Target, a DUF2489 domain-containing protein from an unclassified Novosphingobium (possibly a single domain of it): MTTPGQYLRLCREATKWSERQIAERLCALPEARVVTPALIVQLAWRLHQAEEDQASLTSYQAALVERVLPGFTATTYREIWLAHLQAATMASRRASMDRFEARVAEDIRAAVERMFTEAFAKPSRSAR

Starting binder, a nanobody numbered sequentially along its chain: QVQLQESGGGLVQAGGSLRLSCAASGSISSDNVMGWYRQAPGKQRELVAAIFSDGYTNYANSVKGRFTISRDNAANTVYLQMNSLKPEDTAVYYCNVYDYRRSDSSASYWGQGTQVTVSS

A model of the two together, with the target as the first chain:
Amino acid sequence: MTTPGQYLRLCREATKWSERQIAERLCALPEARVVTPALIVQLAWRLHQAEEDQASLTSYQAALVERVLPGFTATTYREIWLAHLQAATMASRRASMDRFEARVAEDIRAAVERMFTEAFAKPSRSAR
Amino acid sequence: QVQLQESGGGLVQAGGSLRLSCAASGSISSDNVMGWYRQAPGKQRELVAAIFSDGYTNYANSVKGRFTISRDNAANTVYLQMNSLKPEDTAVYYCNVYDYRRSDSSASYWGQGTQVTVSS
């Protein structure tokens, strides 16, 4: 299953651009009001972290990347991210259900054992 | 081409401290990001801390307040001071240099890793 970072990297590699070149193009957008060398380094590093799945792009960040990176769309990025979240949730729910089913099976086994034991023990006298 | 030389790993008891060092040599731009990642058996490699050439730092939440990253720009050397170590900090620690000015296929260089083991 493709990760969000793998999708981003595939789109970038298709252009043969470096992460720096994407960061520079982001800094050319009108939204980049103050551009410093430090900002370019930070953006390039942040993109690198996103490609390595160490962090995710926000919806705003993904929309900006879409404007400068051919083939990348914020919609596809979000869909891949949601599929990964859904898969992780399903795996966690499956593991919890398996533990629950094992507990129920053990409780049933224990209950049957108690019934068998009580069938051979002296009857208890309880007030009704 | 960049060579990374790591040192400072080892075995330490919980609550103890270690200091990792990594010297980078070779052709790197002055505007780089140095950092440490770690990988425990069966887990994904994760960012521990990063430090930019201008001193800006980024830490994983799990190590904030316990670990301190620093660098010597003249020596191209990054340090990780690890205090109040916990058994869950046990991992191989990798030095990383990110050189964003590289236009080729690889902007990152990796060390060979140094084992850190924290006993309870």

The site is mostly helical, comprising target residues E19, R20, Q21, E24, A38, V41, Q42, A44, W45, H48 and Q49, plus S18 and Q54 in loops. The nanobody meets it with all three CDR loops and with framework residues Y37, R45 and L47. All structures and binding effects here come from computational prediction, and none from a laboratory measurement. Each variant is built on, and compared with, the best design so far, called the template.

Problem. Suppose the binder carries F52→H. Does it become a poorer binder of the target?

Solution. Yes, it is predicted to be poorer. F52, in CDR2, rests against target V41, Q42 and W45, whereas the histidine variant has no reliable docked structure. Histidine is still a flat ring, but smaller and more polar, so it probably covers this largely nonpolar patch less well.

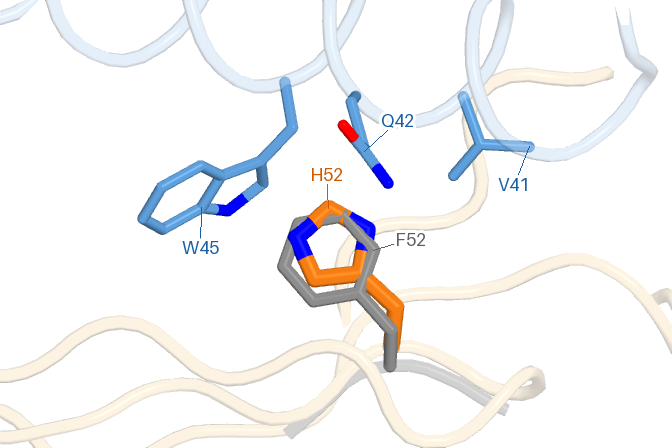
F52→H beside target V41, Q42 and W45, with the old side chain gray, the new one orange and target residues blue. Dashes in these pictures mark polar contacts in a single prediction; the text follows the consensus of the predictions, so the two can differ.

Problem. If N58→Y is adopted, is it worth keeping for binding purposes?

Solution. No, predicted binding declines sharply. N58, in CDR2, lies against target W45, and with tyrosine there the binder cannot be placed with confidence. An aromatic ring might seem a natural partner for tryptophan, but this position may lack room for one.

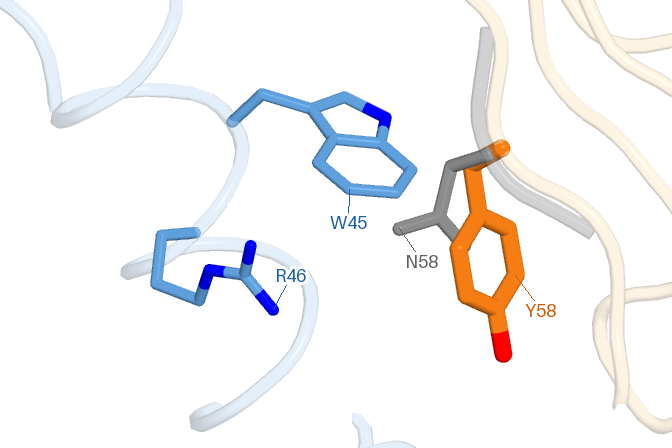
N58→Y laid onto the template's pose, near target W45 and R46.

Problem. Do S103→G and S105→P together leave the binder better or worse than the template?

Solution. Much worse, by prediction. In CDR3, S103 only grazes target S18 and S105 has no steady partner, so lost contacts hardly explain why the binding position becomes uncertain. Glycine loosens a backbone and proline restricts it, and either could disturb the loop's shape.

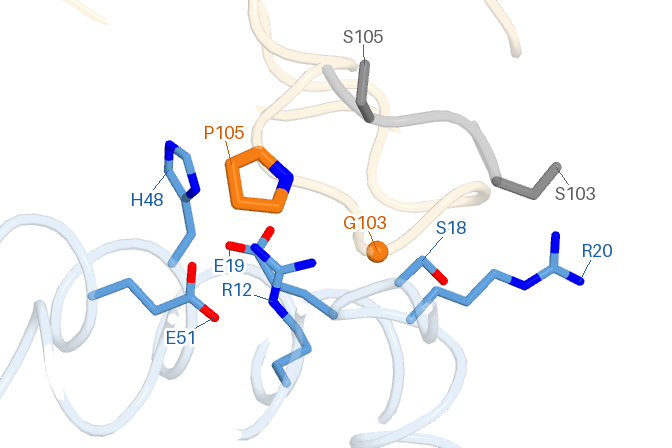
S103→G and S105→P laid onto the template's pose, near target S18, E19 and R20.

Problem. What would you expect from applying F52→S and D54→T to the binder?

Solution. Expect much weaker binding. F52 covers target V41, Q42 and W45, while its CDR2 neighbor D54 just brushes target A38. No dependable arrangement emerges for the variant. Replacing the large ring with a small polar group is the likelier cause, though the two changes are not separated.

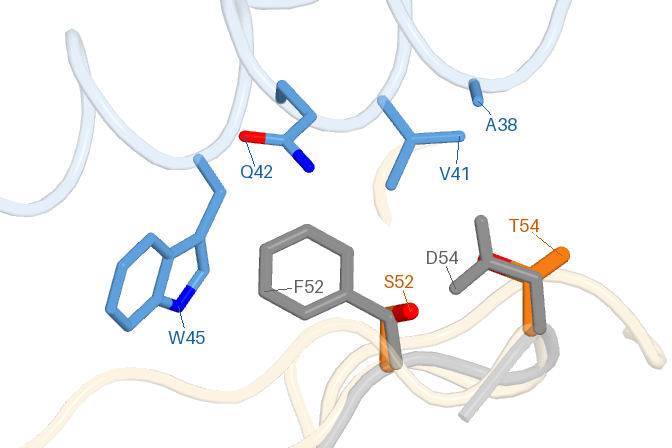
F52→S and D54→T with target A38, V41, Q42 and W45.

Problem. Does the F52→L variant bind better or worse than the template?

Solution. Far worse, the model says, and it again finds no convincing fit. Leucine keeps the hydrophobic character of phenylalanine but lacks its broad, flat face. Being nonpolar therefore seems insufficient against target V41, Q42 and W45.

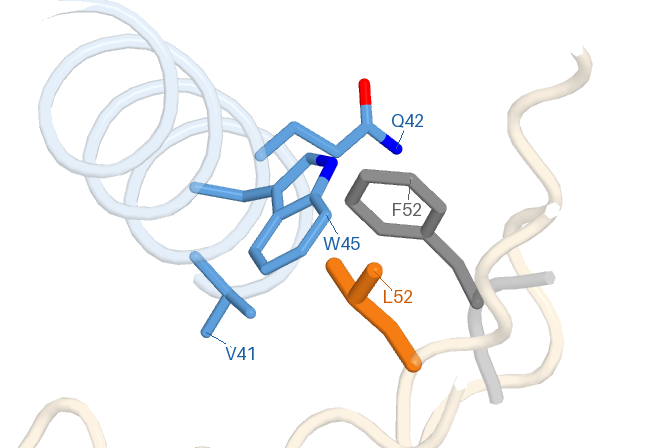
F52→L against target V41, Q42 and W45.

Problem. Suppose Y98→R and R101→A are both present in CDR3. Is the binder poorer for it?

Solution. No, it is predicted to be better. Y98 hydrogen bonds to target E19 and the backbone of A44, and packs against those two, W45 and H48. R98 instead forms a salt bridge with E19 and both hydrogen bonds to and leans on H48. R101 holds a positive charge near target R20, and alanine removes that likely repulsion.

Target R20 now gains a salt bridge from binder D31, which also reaches target V41. Binder Y100 trades its packing on R20 for a backbone hydrogen bond, and binder S108 loses its hydrogen bond to H48. Better charge matching plausibly explains the gain, although either change could be responsible. Both enter the template.

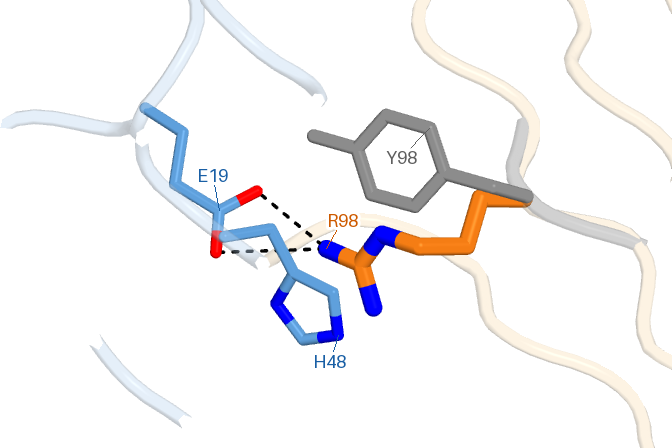
Y98→R with target E19 and H48, the old binder laid onto the new pose.

Problem. If the reversal R98→Y is adopted, is it worth keeping?

Solution. No, computed binding declines. Tyrosine packs on target A44, W45 and H48, but offers E19 only a hydrogen bond in place of the salt bridge. Binder D31 and Y100 also lose their polar links to target R20. Since A101 stays, this comparison shows that R98 contributes in its own right, probably through its charge.

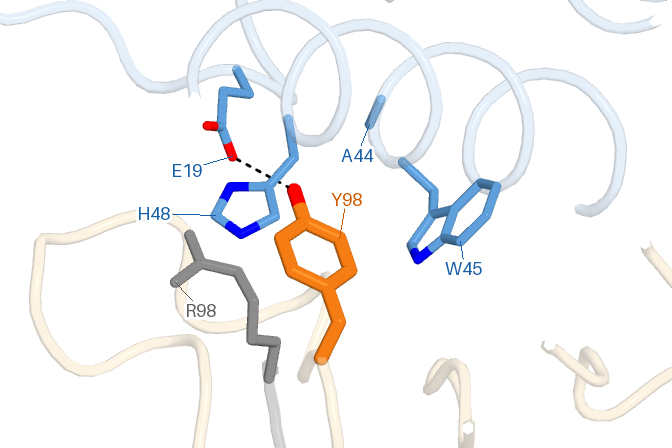
R98→Y among target E19, A44, W45 and H48.

Problem. Does pairing V33→T with R98→Y leave binding better or worse?

Solution. The prediction is far worse, with no trustworthy placement of the binder. R98→Y alone costs less, which suggests that threonine adds harm of its own. V33, in CDR1, touches target W45, and threonine keeps its shape while putting a hydroxyl where a methyl group may be preferred.

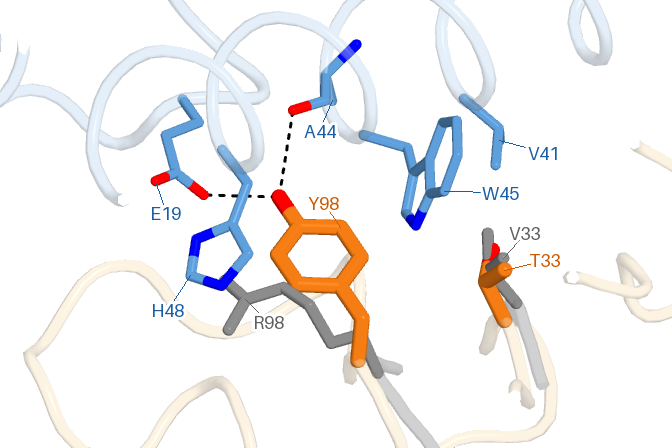
V33→T and R98→Y with target E19, V41, A44, W45 and H48.

Problem. What would you expect from A50→I together with Y100→M?

Solution. Expect a large loss of binding. A50, in CDR2, sits against target W45, while Y100, in CDR3, spans target V41, A44 and W45. The model cannot settle on a position for the variant. Isoleucine may crowd the tryptophan, and flexible methionine may be a poor substitute for a ring, but the blame cannot be divided.

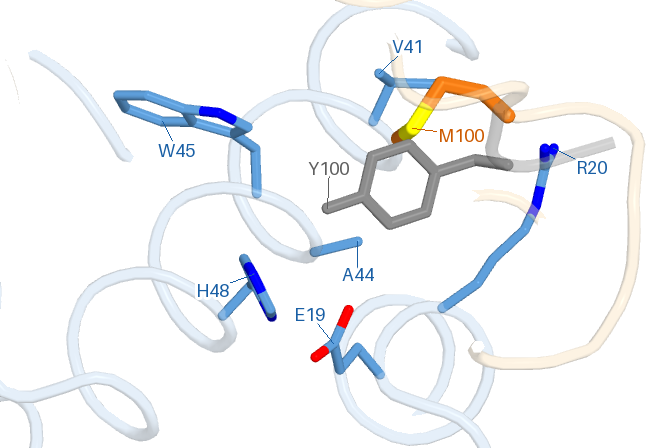
Y100→M laid onto the template's pose, near target R20, V41, A44 and W45.

Problem. Does the variant with S103→R and S108→D in CDR3 bind better or worse than the template?

Solution. Better, as modelled. S103 hardly reaches target S18 and R20, whereas R103 hydrogen bonds to S18 through the backbone, lies along Q21 and E24, and forms a salt bridge with E24. Position 108 has no lasting target contact before or after. Binder Y100 gains hydrogen bonds to target E19 and the backbones of A44 and W45. The loop appears better seated, though neither change can claim that alone. Both are carried forward.

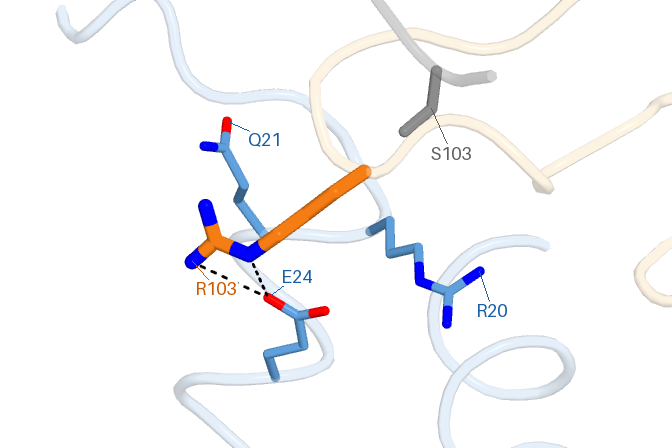
S103→R with target R20, Q21 and E24, the old binder laid onto the new pose.

Problem. Suppose Y56→T is present in CDR2. Does the binder become poorer?

Solution. No, its predicted binding improves. In the template, Y56 packs on target Q42 and hydrogen bonds to target R46. Threonine keeps only the Q42 contact, and binder F52 slips off target V41. These losses do not explain the improvement, though a smaller side chain may let the loop settle more easily. T56 joins the template.

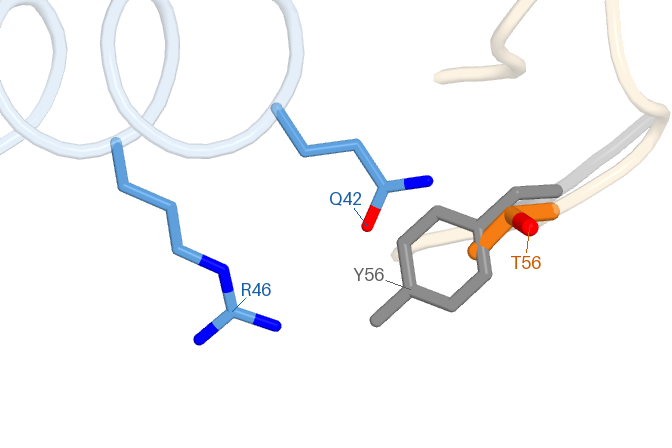
Y56→T beside target Q42 and R46.

Problem. If Y100→K and A101→N are adopted, are they worth keeping?

Solution. No, predicted binding falls steeply, and the docking becomes unreliable. Binder Y100 combines packing on target V41, A44 and W45 with hydrogen bonds to E19, R20 and A44, whereas A101 merely skims R20. Lysine removes the ring and brings positive charge near that arginine. It is the stronger suspect, but asparagine may contribute.

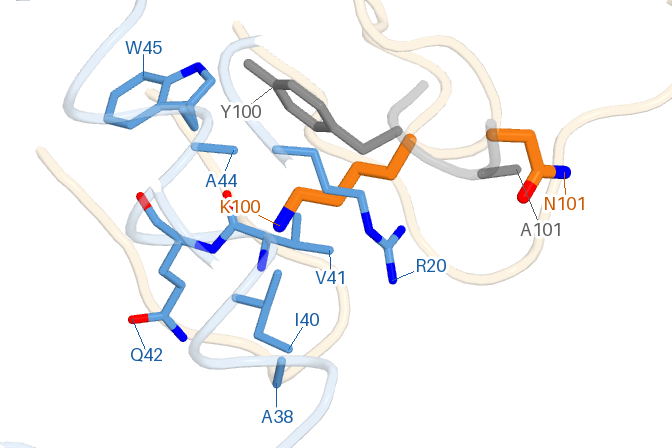
Y100→K and A101→N laid onto the template's pose, near target R20, V41, A44 and W45.

Problem. Does S105→D leave the binder better or worse than the template?

Solution. Neither; computed binding looks about equal. Serine and aspartate both make only glancing contact with target S18, so the added charge has no evident partner. Elsewhere, binder F52 regains target V41 while T56 leaves target Q42. The template keeps S105.

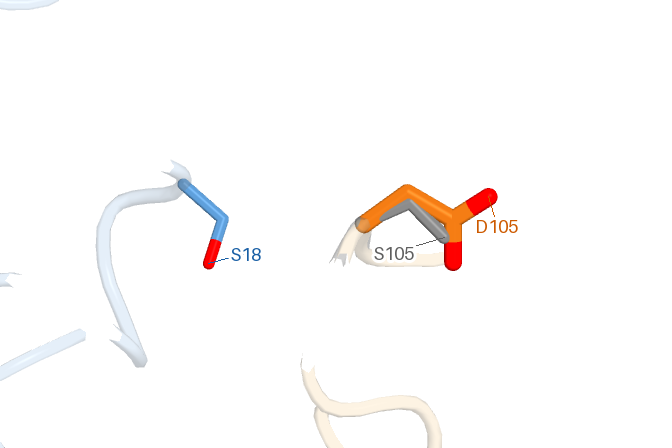
S105→D near target S18.

Problem. What would you expect if D54→E and R98→P are applied together?

Solution. Expect considerably weaker binding, in a different pose. In the template, binder D54 hydrogen bonds to target Q42, and R98 holds target E19 and H48. In the variant, E54 pairs with target R25 and P98 rests on target R20. Proline cannot supply arginine's charge and may bend CDR3, though the longer acid could also encourage the move. A new salt bridge need not mean a better interface.

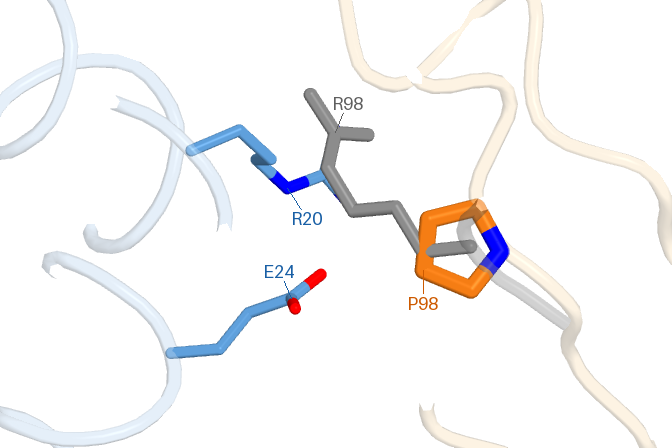
R98→P with target R20 and E24, the old binder laid onto the new pose.

Problem. Does the variant with R103→T and S106→T in CDR3 bind better or worse than the template?

Solution. Neither; it is predicted to bind about the same. T103 gives up the salt bridge to target E24 but retains the backbone hydrogen bond to S18 and the packing on Q21. Position 106 stays at the fringe of target E19. Binder T56 loses target Q42, and Y100 loses its hydrogen bond to A44. The E24 salt bridge thus seems dispensable, unless T106 compensates. The template is unchanged.

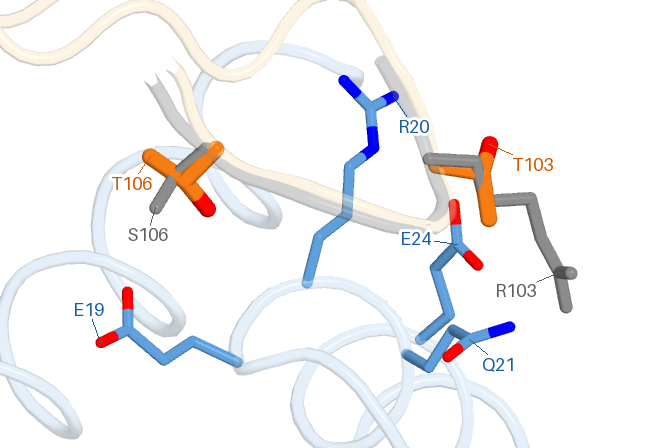
R103→T and S106→T with target E19, R20, Q21 and E24.

Problem. Suppose F52→L is made in the current template. Does the binder become poorer?

Solution. Yes, the prediction is poorer, though the drop is smaller than in the starting design. F52 contacts target Q42 and W45, while leucine reaches V41 and Q42 but misses the tryptophan. Binder D54 picks up target A38 as T56 loses Q42. The intervening changes may cushion the loss, yet the ring still appears to suit W45 better.

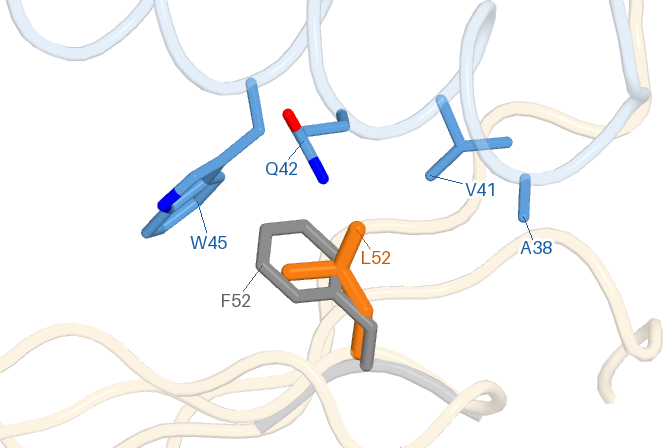
F52→L among target A38, V41, Q42 and W45.

Problem. If V33→M and Y100→Q are adopted, are they worth keeping?

Solution. No, modelled binding declines greatly, leaving no credible docked structure. Both original binder residues touch target W45. Methionine may be too long for valine's place, and glutamine can hydrogen bond but lacks tyrosine's broad packing surface. Either could account for the loss.

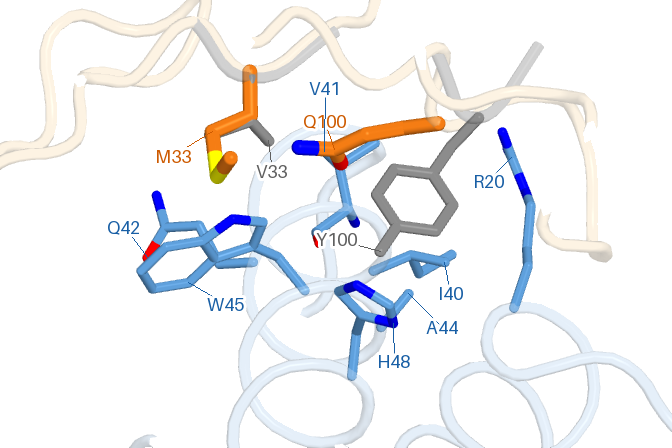
V33→M and Y100→Q laid onto the template's pose, near target V41, A44, W45 and H48.

The best design overall carries Y56→T, Y98→R, R101→A, S103→R and S108→D. It is predicted to bind far better than the start, with a confidently modelled interface.

Final sequence: QVQLQESGGGLVQAGGSLRLSCAASGSISSDNVMGWYRQAPGKQRELVAAIFSDGTTNYANSVKGRFTISRDNAANTVYLQMNSLKPEDTAVYYCNVRDYARRDSSADYWGQGTQVTVSS

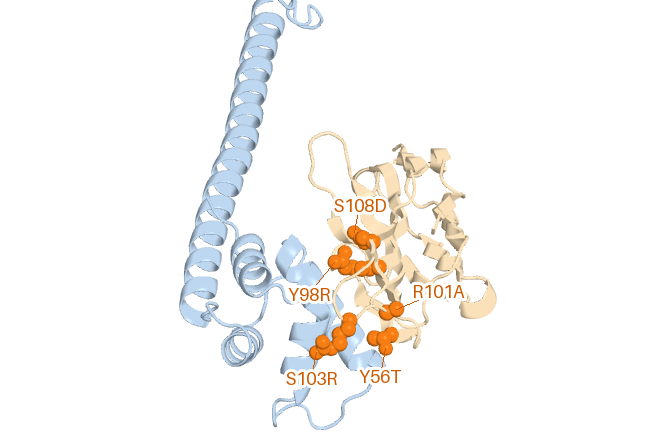
The final complex, with the target pale blue, the binder pale orange and side chains that differ from the start as orange spheres.

The predictions favor a binder that closely surrounds target W45. Binder V33, L47, A50, F52, N58 and Y100 do this, with phenylalanine preferred at 52 and compact side chains retained at 33, 50 and 58. Tyrosine at 100 offers both packing and hydrogen bonds, although its replacements all come paired with other changes. Framework Y37, R45 and L47 add hydrogen bonds to target Q49 and Q54, while binder D54 and a small T56 meet target Q42.

At the charged edge, the predictions favor arginine at binder 98 for target E19 and H48, with acidic D31 and neutral A101 near target R20. Binder 103 reaches target S18 and Q21 as either arginine or threonine, and 105 tolerates aspartate. The computed losses warn against removing the rings at 52 and 100, adding bulk around target W45, making 33 polar and, more tentatively, introducing proline or glycine into CDR3.